# Reading the interface of a nanobody designed against ThiS

The starting design is a 126-residue nanobody (VHH) that sits against the thiamine biosynthesis protein ThiS from Actinomycetes mainly through CDR3, with help from CDR2 and CDR1. The structures are computed, and every effect described comes from a prediction of the interface rather than a measurement.

Target: MVTIVVPSVWTADRRSYFTVQEGPLFEVLRRFVAQRPECRGRVFGADGEPLMFVNVSVDDRMVPRRERAGTVVPAGSTVILISPIAGG

Starting nanobody: QVQLQESGGGLVQAGGSLRLSCAASERLSSDSTVGWFRQGPGKEREFAAAIRLKGGSTYYADSVKGRFTISRDNDKNTVYLQMNSLKPDDTAVYYCAAPKSSGGYISIDPDFYEYWGQGTQVTVSS

Predicted starting complex, target first:
Amino acid sequence: MVTIVVPSVWTADRRSYFTVQEGPLFEVLRRFVAQRPECRGRVFGADGEPLMFVNVSVDDRMVPRRERAGTVVPAGSTVILISPIAGG
Amino acid sequence: QVQLQESGGGLVQAGGSLRLSCAASERLSSDSTVGWFRQGPGKEREFAAAIRLKGGSTYYADSVKGRFTISRDNDKNTVYLQMNSLKPDDTAVYYCAAPKSSGGYISIDPDFYEYWGQGTQVTVSS
């Protein structure tokens, strides 16, 4: 299992932490969206590709956009999704 | 510059076992990853297994899962690939690889890896 951390403003109940099965990064992201369908538009574009402006970190390492397709999230890891839009 | 050296390849009968070693010329960063790739006759290089040196997390391609085990001995700067239940389709040149400096995550993409060994031939006969 892996932990997914999202901005609390993405969820109606303000939850930020979710647990999904480990594996390829895009499958991990799809599993998160399956648990929280209201977040789909925050993670994926209308074309089904991950949004460019959402930053993805695996175990405190930023994963560049070009490397995401090859990235694997092993069991016990934490994936952090970061929106560049800040309040303020 | 890190140099990687594979050893342990050879000829083995189907159902047999081999243990490959990947020795690094100097201590790899604890943040690094070591991957094993293979290239069969007339095929592209494909991912087999990888291990993160920090924490020891592993990942395996579906084609080798349950038969291959990757491990590390940090004191010897060596990563191992134990290959059991070998099949003729496992015949390939096996390469170990490491990213240049800061690959703290596992990747199946060969372009992620900067340093490559020369390869060791594994041939599985029926």
């Amino acid at each position: 299992m892996v932990t997914i951390v999202v901005p609390s403003v993405w969820t109606a109940d303000r939850r930020s932490y979710f647990t999904v099965q480990e594996g390829p990064l895009f499958e991990v992201l799809r599993r998160f969206v399956a648990q929280r369908p209201e977040c789909r538009g925050r993670v994926f574009g209308a074309d089904g590709e991950p949004l460019m402006f959402v930053n993805v970190s695996v175990d405190d390492r930023m994963v560049p956009r070009r490397e995401r397709a090859g990235t694997v999230v092993p069991a016990g890891s934490t994936v952090i999704l970061i929106s560049p839009i800040a309040g303020g | 510059q890190v140099q990687l050296q594979e050893s342990g390849g050879g000829l083995v009968q189907a159902g047999g076992s081999l243990r490959l070693s990947c020795a690094a010329s100097e201590r790899l960063s604890s943040d690094s990853t070591v991957g094993w790739f293979r290239q069969g006759p007339g095929k592209e290089r494909e991912f087999a297994a990888a291990i993160r040196l920090k924490g020891g997390s592993t990942y395996y391609a579906d084609s080798v899962k349950g038969r291959f085990t990757i491990s590390r001995d940090n004191d010897k700067n060596t990563v191992y690939l134990q290959m059991n239940s070998l099949k003729p389709d496992d015949t390939a040149v096996y390469y170990c690889a490491a990213p240049k400096s800061s690959g703290g995550y596992i990747s199946i993409d060969p372009d992620f890896y900067e340093y490559w060994g020369q390869g060791t031939q594994v041939t599985v006969s029926s």

Numbering is sequential along each chain, with no antibody scheme, and residues belong to the nanobody unless marked as the target's.

In CDR3, Ile106 and Ile108 pair backbone to backbone with target Val72 and Gly70, while Ser107 hydrogen bonds to that glycine's backbone. Tyr105 lies against target Arg61, Val63 and Thr71 and hydrogen bonds to target Glu67, which Phe112 also touches. In CDR2, Arg52 forms a salt bridge with target Asp59, Ser57 rests on target Pro74, and Tyr59 on target Val72. CDR1 adds a salt bridge from Asp31 to target Arg61.

Each mutant is built from and compared with the parent sequence, meaning the best design so far.

## CDR3 along the target backbone

With p.Ser101Arg, p.Ile108Val and p.Asp111Ser, computed binding is essentially unchanged, so the parent sequence stays. Positions 101 and 111 have no lasting target contact before or after. Val108 keeps the backbone bond and packing with target Gly70, as one might expect when a side chain loses just one carbon. Tyr105 gains contact with target Val58, to no evident benefit.

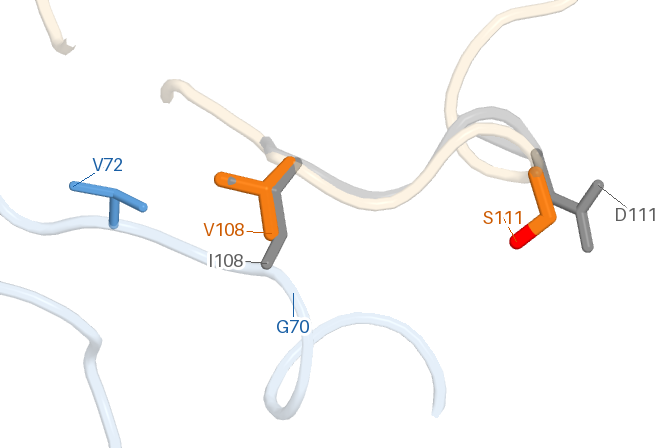
Swaps p.Ile108Val and p.Asp111Ser with target Gly70 and Val72; in close-ups, old side chains are gray, new ones orange and target residues blue. Dashes in these pictures mark polar contacts in a single prediction; a bond that most other predictions lack is treated as absent in the text.

Pairing p.Ser101Arg with p.Ile106Leu has a positive predicted effect, and this becomes the parent sequence. Leu106 holds target Val72 as isoleucine did, and Arg101 only grazes target Arg61. Elsewhere, Tyr59 reaches target Pro24 and Tyr105 reaches target Val58, while Asp31 lets go of target Arg61. Slightly different seating with more hydrophobic contact may explain the gain, but neither swap is isolated.

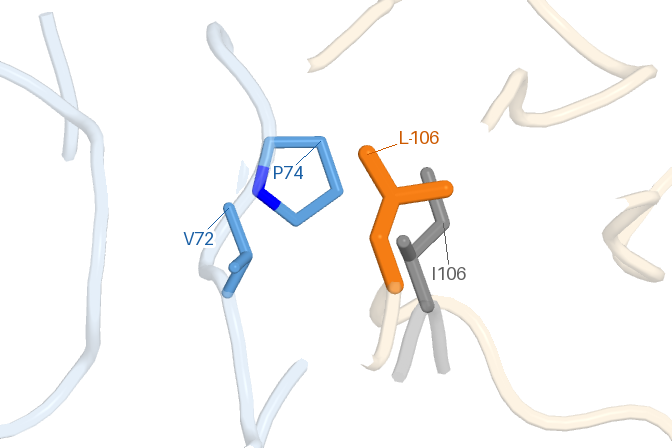
Swap p.Ile106Leu with target Val72 and Pro74.

For p.Ser102Gln, p.Ile108Val and p.Phe112Tyr, computed binding goes down. The parent's backbone hydrogen bond from position 102 to target Arg61 fades to a faint touch, as does the packing of position 112 on target Glu67. Val108 keeps its contacts, but Leu106 stops packing against target Val72. The loosening is spread out, with no single clear cause.

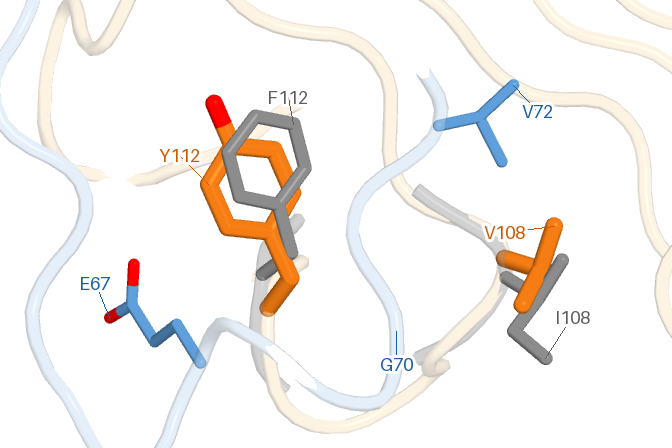
Swaps p.Ile108Val and p.Phe112Tyr with target Glu67, Gly70 and Val72.

## Position 105 and the surrounding loop

The predicted effect of p.Tyr59Phe, p.Ser102Thr and p.Tyr105Ala is negative. Phe59 and Thr102 preserve their predecessors' contacts. Ala105 still touches target Val58 but gives up target Val63, Thr71 and the hydrogen bond to Glu67, making the missing phenol ring the likeliest cause. Ser57 and Phe112 also lose their packing.

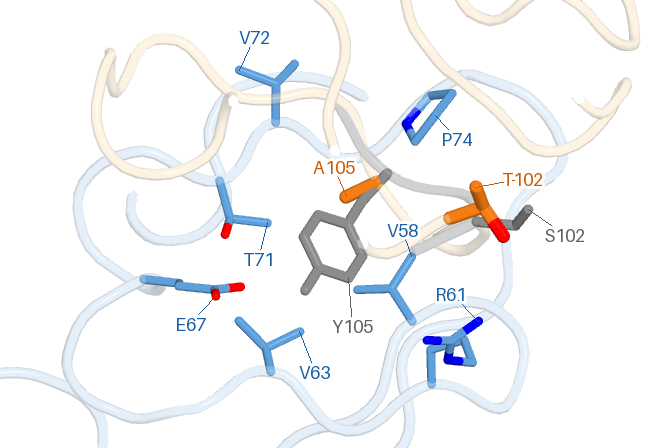
Swaps p.Tyr105Ala and p.Ser102Thr with target residues including Val58, Arg61, Val63 and Glu67.

Combine p.Arg52Gly, p.Ser102Asn and p.Tyr105Val, and computed binding falls sharply. Arg52 had a salt bridge to target Asp59, packing on target Pro74 and a hydrogen bond to target Ser77; glycine supplies none of these. Val105 keeps only target Val58, and Asn102 hardly reaches target Arg61. Shortening long side chains in both CDRs probably removes too much support.

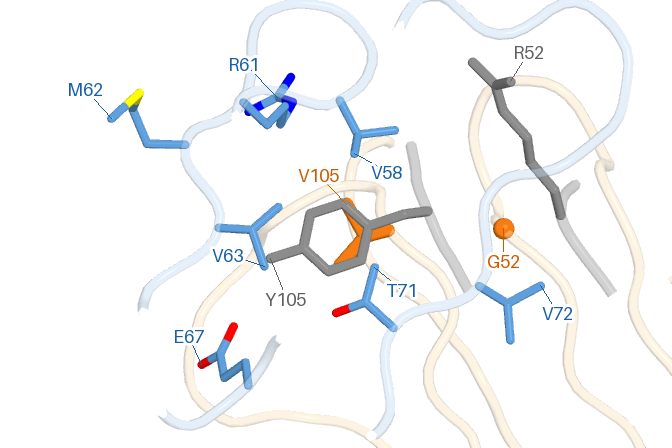
Swaps p.Tyr105Val and p.Arg52Gly with target residues including Val58, Val63, Glu67 and Thr71.

A mutant with p.Gly103Asp and p.Ile108Val has a strongly negative predicted effect. Position 103 goes from brushing target Arg61 to a backbone hydrogen bond with it, Asp31 regains its salt bridge, and Val108 still holds target Gly70. However, Tyr105 loses target Val58, Leu106 loses its packing on target Val72, and Arg101 approaches the like-charged target Arg66. The polar gains apparently fail to offset these shifts.

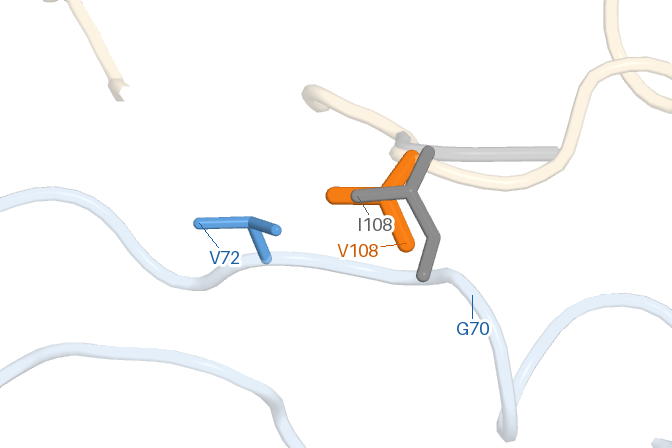
Swap p.Ile108Val with target Gly70 and Val72.

After p.Tyr105Gln and p.Ile108Pro, computed binding goes far down. No reliable docked arrangement emerges, so only the old contacts can guide us. Glutamine lacks the ring that covered target Val58, Val63 and Thr71. Proline has no backbone NH and restricts the chain, which could upset the pairing with target Gly70.

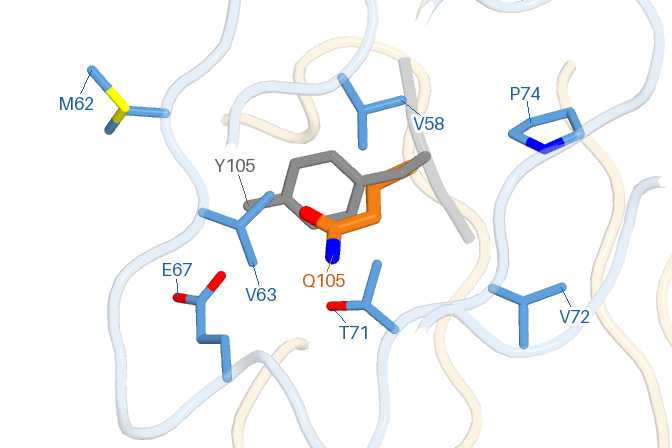
Swap p.Tyr105Gln, laid onto the parent's pose, with target residues including Val58, Val63, Glu67 and Thr71.

The predicted effect is about neutral for p.Ser102Arg with p.Leu106Phe, and the parent sequence is retained. Phe106 keeps its hold on target Val72 and extends to target Pro74, which Ser57 releases. Arg102 preserves the backbone bond to target Arg61 but brings a positive charge close to it. Gains and costs may cancel, though position 106 seems to have room for a ring.

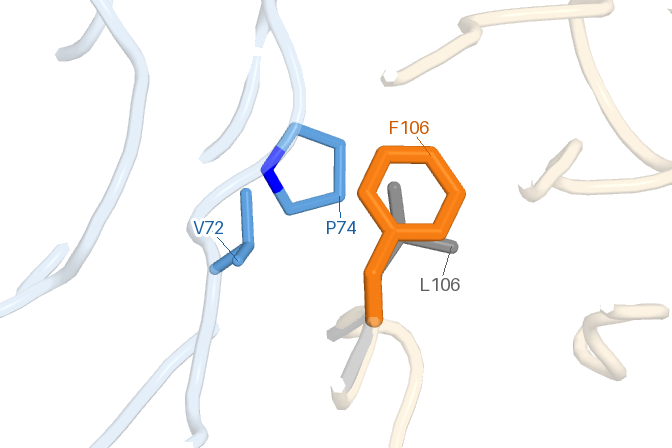
Swap p.Leu106Phe with target Val72 and Pro74.

## CDR2 and the patch around target Asp59 and Arg61

Introducing p.Ser57Arg and p.Gly104Lys sends computed binding steeply down. Arg57 keeps contact with target Pro74 and adds a salt bridge to target Asp59. Lys104 lies against target Arg61, where glycine only skimmed target Val58, Asp59, Pro74 and Ser77. The added contacts do not explain the drop, although crowding positive charge around target Arg61 and the binder's Arg52 could.

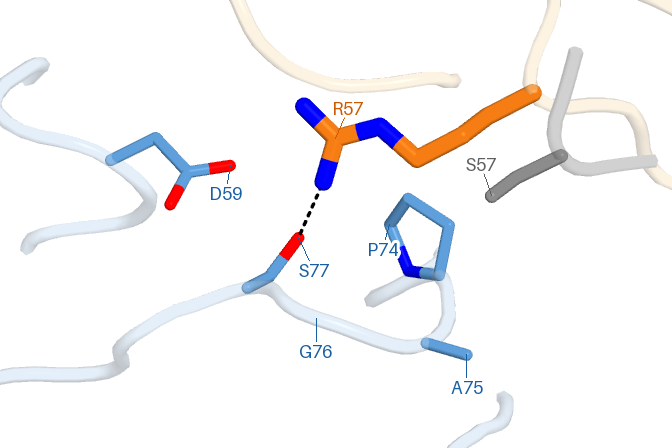
Swap p.Ser57Arg with target Asp59, Pro74, Ala75, Gly76 and Ser77.

With p.Tyr59Thr and p.Ser102Asn, the predicted effect is strongly negative. Threonine still touches target Val72 but no longer reaches target Pro24, and Asn102 loses the backbone bond to target Arg61. The Asp31 salt bridge returns without rescuing the mutant. Reduced coverage at position 59 is a plausible contributor.

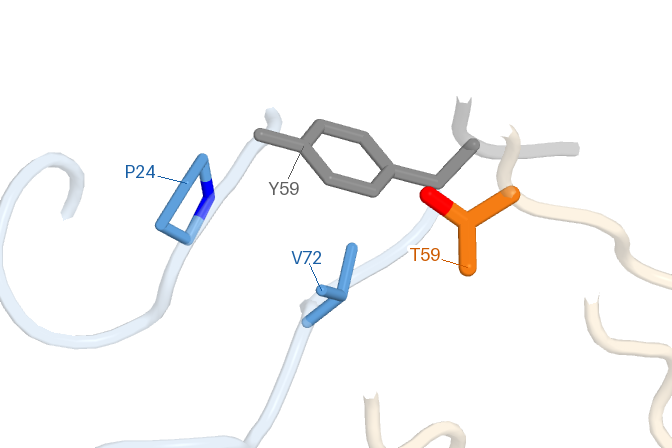
Swap p.Tyr59Thr with target Pro24 and Val72.

Computed binding goes up with p.Ser102Gln and p.Gly103Thr, and both pass into the parent sequence. Gln102 keeps the backbone bond to target Arg61, while Thr103 touches that residue as lightly as glycine did. Asp31 recovers its salt bridge, but it also did so in weaker mutants, so the contacts explain little. Replacing a flexible glycine might steady the loop.

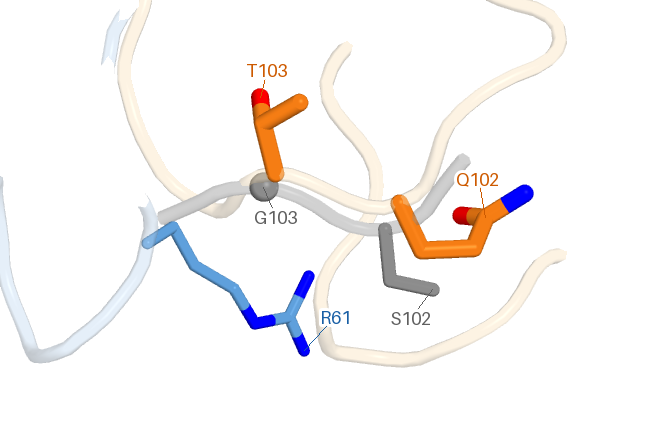
Swaps p.Ser102Gln and p.Gly103Thr with target Arg61.

For p.Asp31Leu, p.Thr33Ser and p.Gly104Asn, the predicted effect is positive, and all three are carried forward. Gly104 only brushed target Pro74, whereas Asn104 hydrogen bonds to the backbone of target Asp59 and packs against that residue and target Arg61. A neutral amide plausibly suits a spot between opposite charges, though the swap is not tested alone. Position 33 stays off the target. The gain comes despite losing the Asp31 salt bridge, the Gln102 backbone bond and Leu106's packing on target Val72.

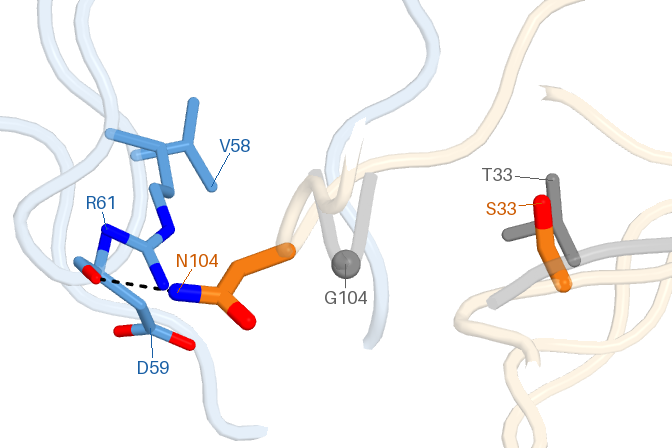
Swaps p.Gly104Asn and p.Thr33Ser with target Val58, Asp59 and Arg61.

## Aromatic and charged contacts across CDR2 and CDR3

Swapping in p.Tyr59Met and p.Tyr105Trp lowers computed binding substantially. Met59 keeps target Val72 but loses target Pro24. Trp105 spreads farther than tyrosine, adding target Arg61, Met62 and Pro64, yet it lacks the hydrogen bond to target Glu67, from which Phe112 also separates. A wider footprint apparently cannot make up for these losses.

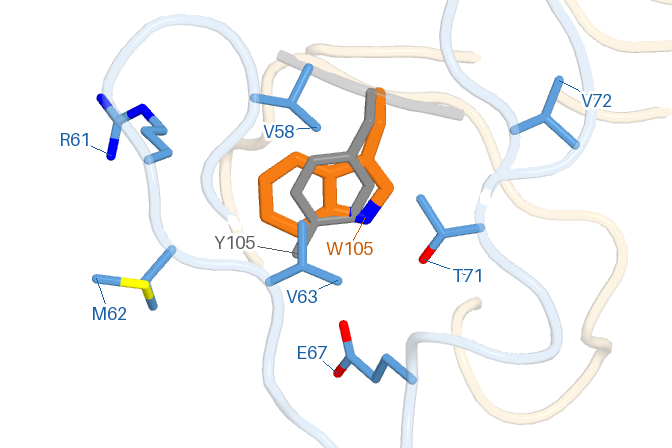
Swap p.Tyr105Trp with target residues including Val58, Arg61, Met62, Val63 and Glu67.

The mutant carrying p.Arg101Asn, p.Tyr105Arg and p.Leu106Phe shows a large negative predicted effect, and its placement is too uncertain to read contacts from. In the current parent sequence, Arg101 forms a salt bridge with target Glu67, which asparagine cannot do. Arg105 would also bring charge to a largely nonpolar patch. Phe106 appeared in a neutral mutant earlier, so it is the least suspect.

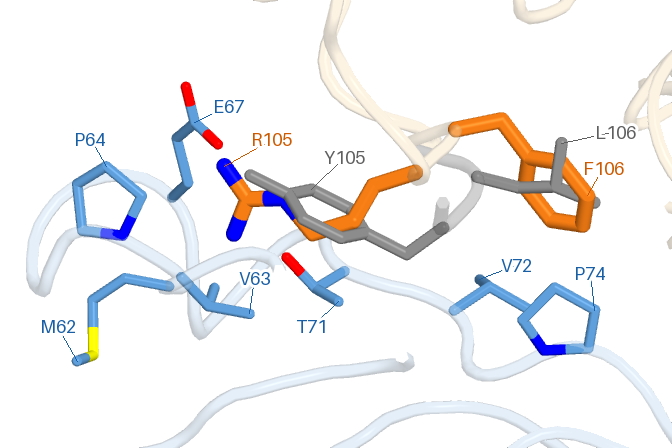
Swaps p.Tyr105Arg and p.Leu106Phe, laid onto the parent's pose, with target residues including Val63, Glu67 and Val72.

Under p.Ser57Lys and p.Arg101Trp, computed binding drops a long way. Lys57 packs against target Pro74, where serine only skirted target Pro74 and Ala75. Trp101 forfeits the salt bridge to target Glu67 and finds no replacement contact. That loss may matter, but so may the lysine, since a positive residue at 57 also featured in an earlier large drop.

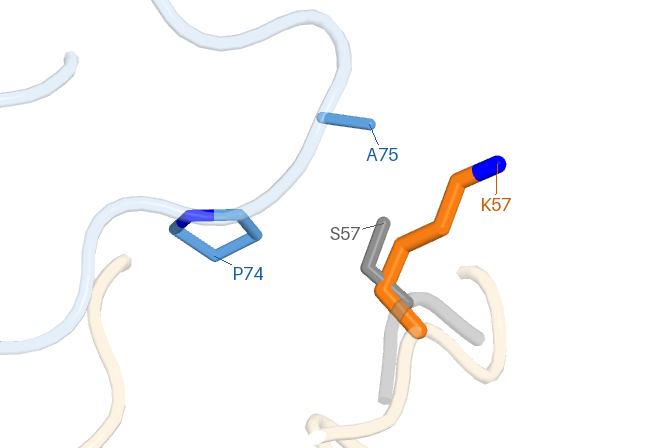
Swap p.Ser57Lys with target Pro74 and Ala75.

Together, p.Tyr59Gly and p.Ser107Ala have a strongly negative predicted effect, leaving no trustworthy model of the complex. Glycine removes the ring spanning target Pro24 and Val72, and alanine removes the hydroxyl that bonded to the backbone of target Gly70. Either loss could be responsible.

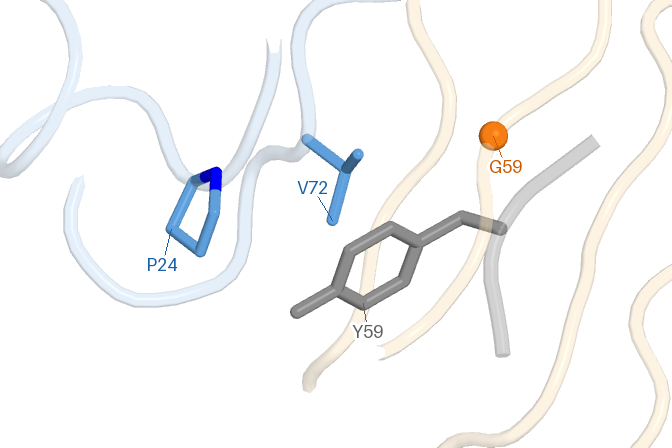
Swap p.Tyr59Gly with target Pro24 and Val72.

Computed binding goes down heavily with p.Arg52Lys, p.Asn104Lys and p.Ile108Glu, and the nanobody finds no convincing position. Lys52 keeps the charge but may not reach both target Asp59 and Ser77 as arginine's broad guanidinium did. Lys104 replaces the amide with a charge beside target Arg61, and Glu108 puts an acid where isoleucine covered target Gly70.

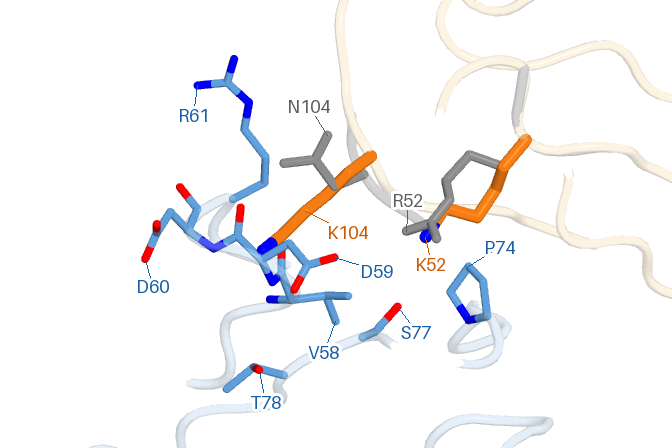
Swaps p.Asn104Lys and p.Arg52Lys, laid onto the parent's pose, with target residues including Asp59, Arg61, Pro74 and Ser77.

With p.Arg52Lys, p.Arg101Lys and p.Leu106Glu, the predicted effect is severely negative, and the pose is again uncertain. Both arginines had salt bridges, to target Asp59 and Glu67 respectively, whose geometry lysine may not reproduce. Glu106 would place a charge beside the hydrophobic target Val72, perhaps disturbing the backbone pairing there. These possibilities cannot be separated.

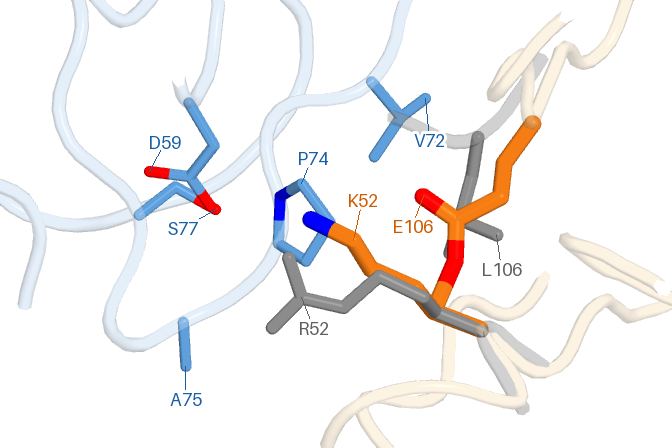
Swaps p.Leu106Glu and p.Arg52Lys, laid onto the parent's pose, with target Asp59, Val72, Pro74, Ala75 and Ser77.

## The whole interface

The best design carries p.Asp31Leu, p.Thr33Ser, p.Ser101Arg, p.Ser102Gln, p.Gly103Thr, p.Gly104Asn and p.Ile106Leu. Its computed binding is far above that of the starting design, and its interface is predicted with confidence.

Final nanobody: QVQLQESGGGLVQAGGSLRLSCAASERLSSLSSVGWFRQGPGKEREFAAAIRLKGGSTYYADSVKGRFTISRDNDKNTVYLQMNSLKPDDTAVYYCAAPKRQTNYLSIDPDFYEYWGQGTQVTVSS

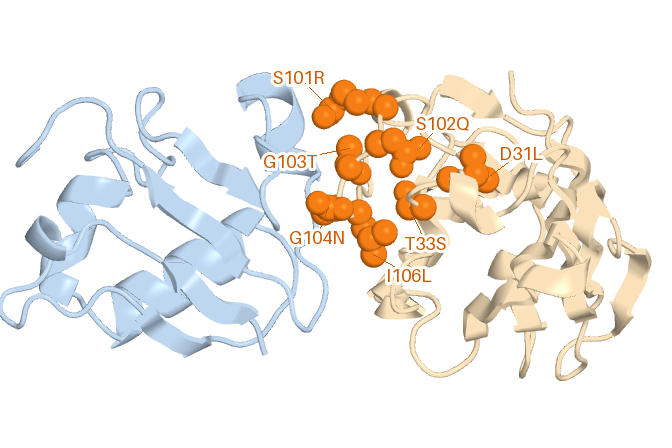
The whole final complex, with the target pale blue, the nanobody pale orange and side chains that differ from the start as orange spheres.

Because swaps came in groups, the preference at each position is an inference. The predictions favor a CDR3 that pairs its backbone with target Val72 and Gly70, using hydrophobic residues at 106 and 108 and a serine hydroxyl at 107. They favor tyrosine at 105, whose ring covers target Val58, Val63 and Thr71 while its hydroxyl reaches target Glu67. Arg101 and Phe112 also engage that glutamate, and a neutral asparagine at 104 fits beside target Asp59 and Arg61.

In CDR2, the predictions favor arginine at 52 for target Asp59, Pro74 and Ser77, and an aromatic ring at 59 spanning target Pro24 and Val72. The CDR1 salt bridge appears dispensable.

On this evidence, avoid replacing Tyr105, losing the ring at 59, or exchanging the arginines at 52 and 101, even for lysine. The predictions also disfavor designs with positive charge at 57 or 104, acids at 103, 106 or 108, or proline in the backbone-paired stretch.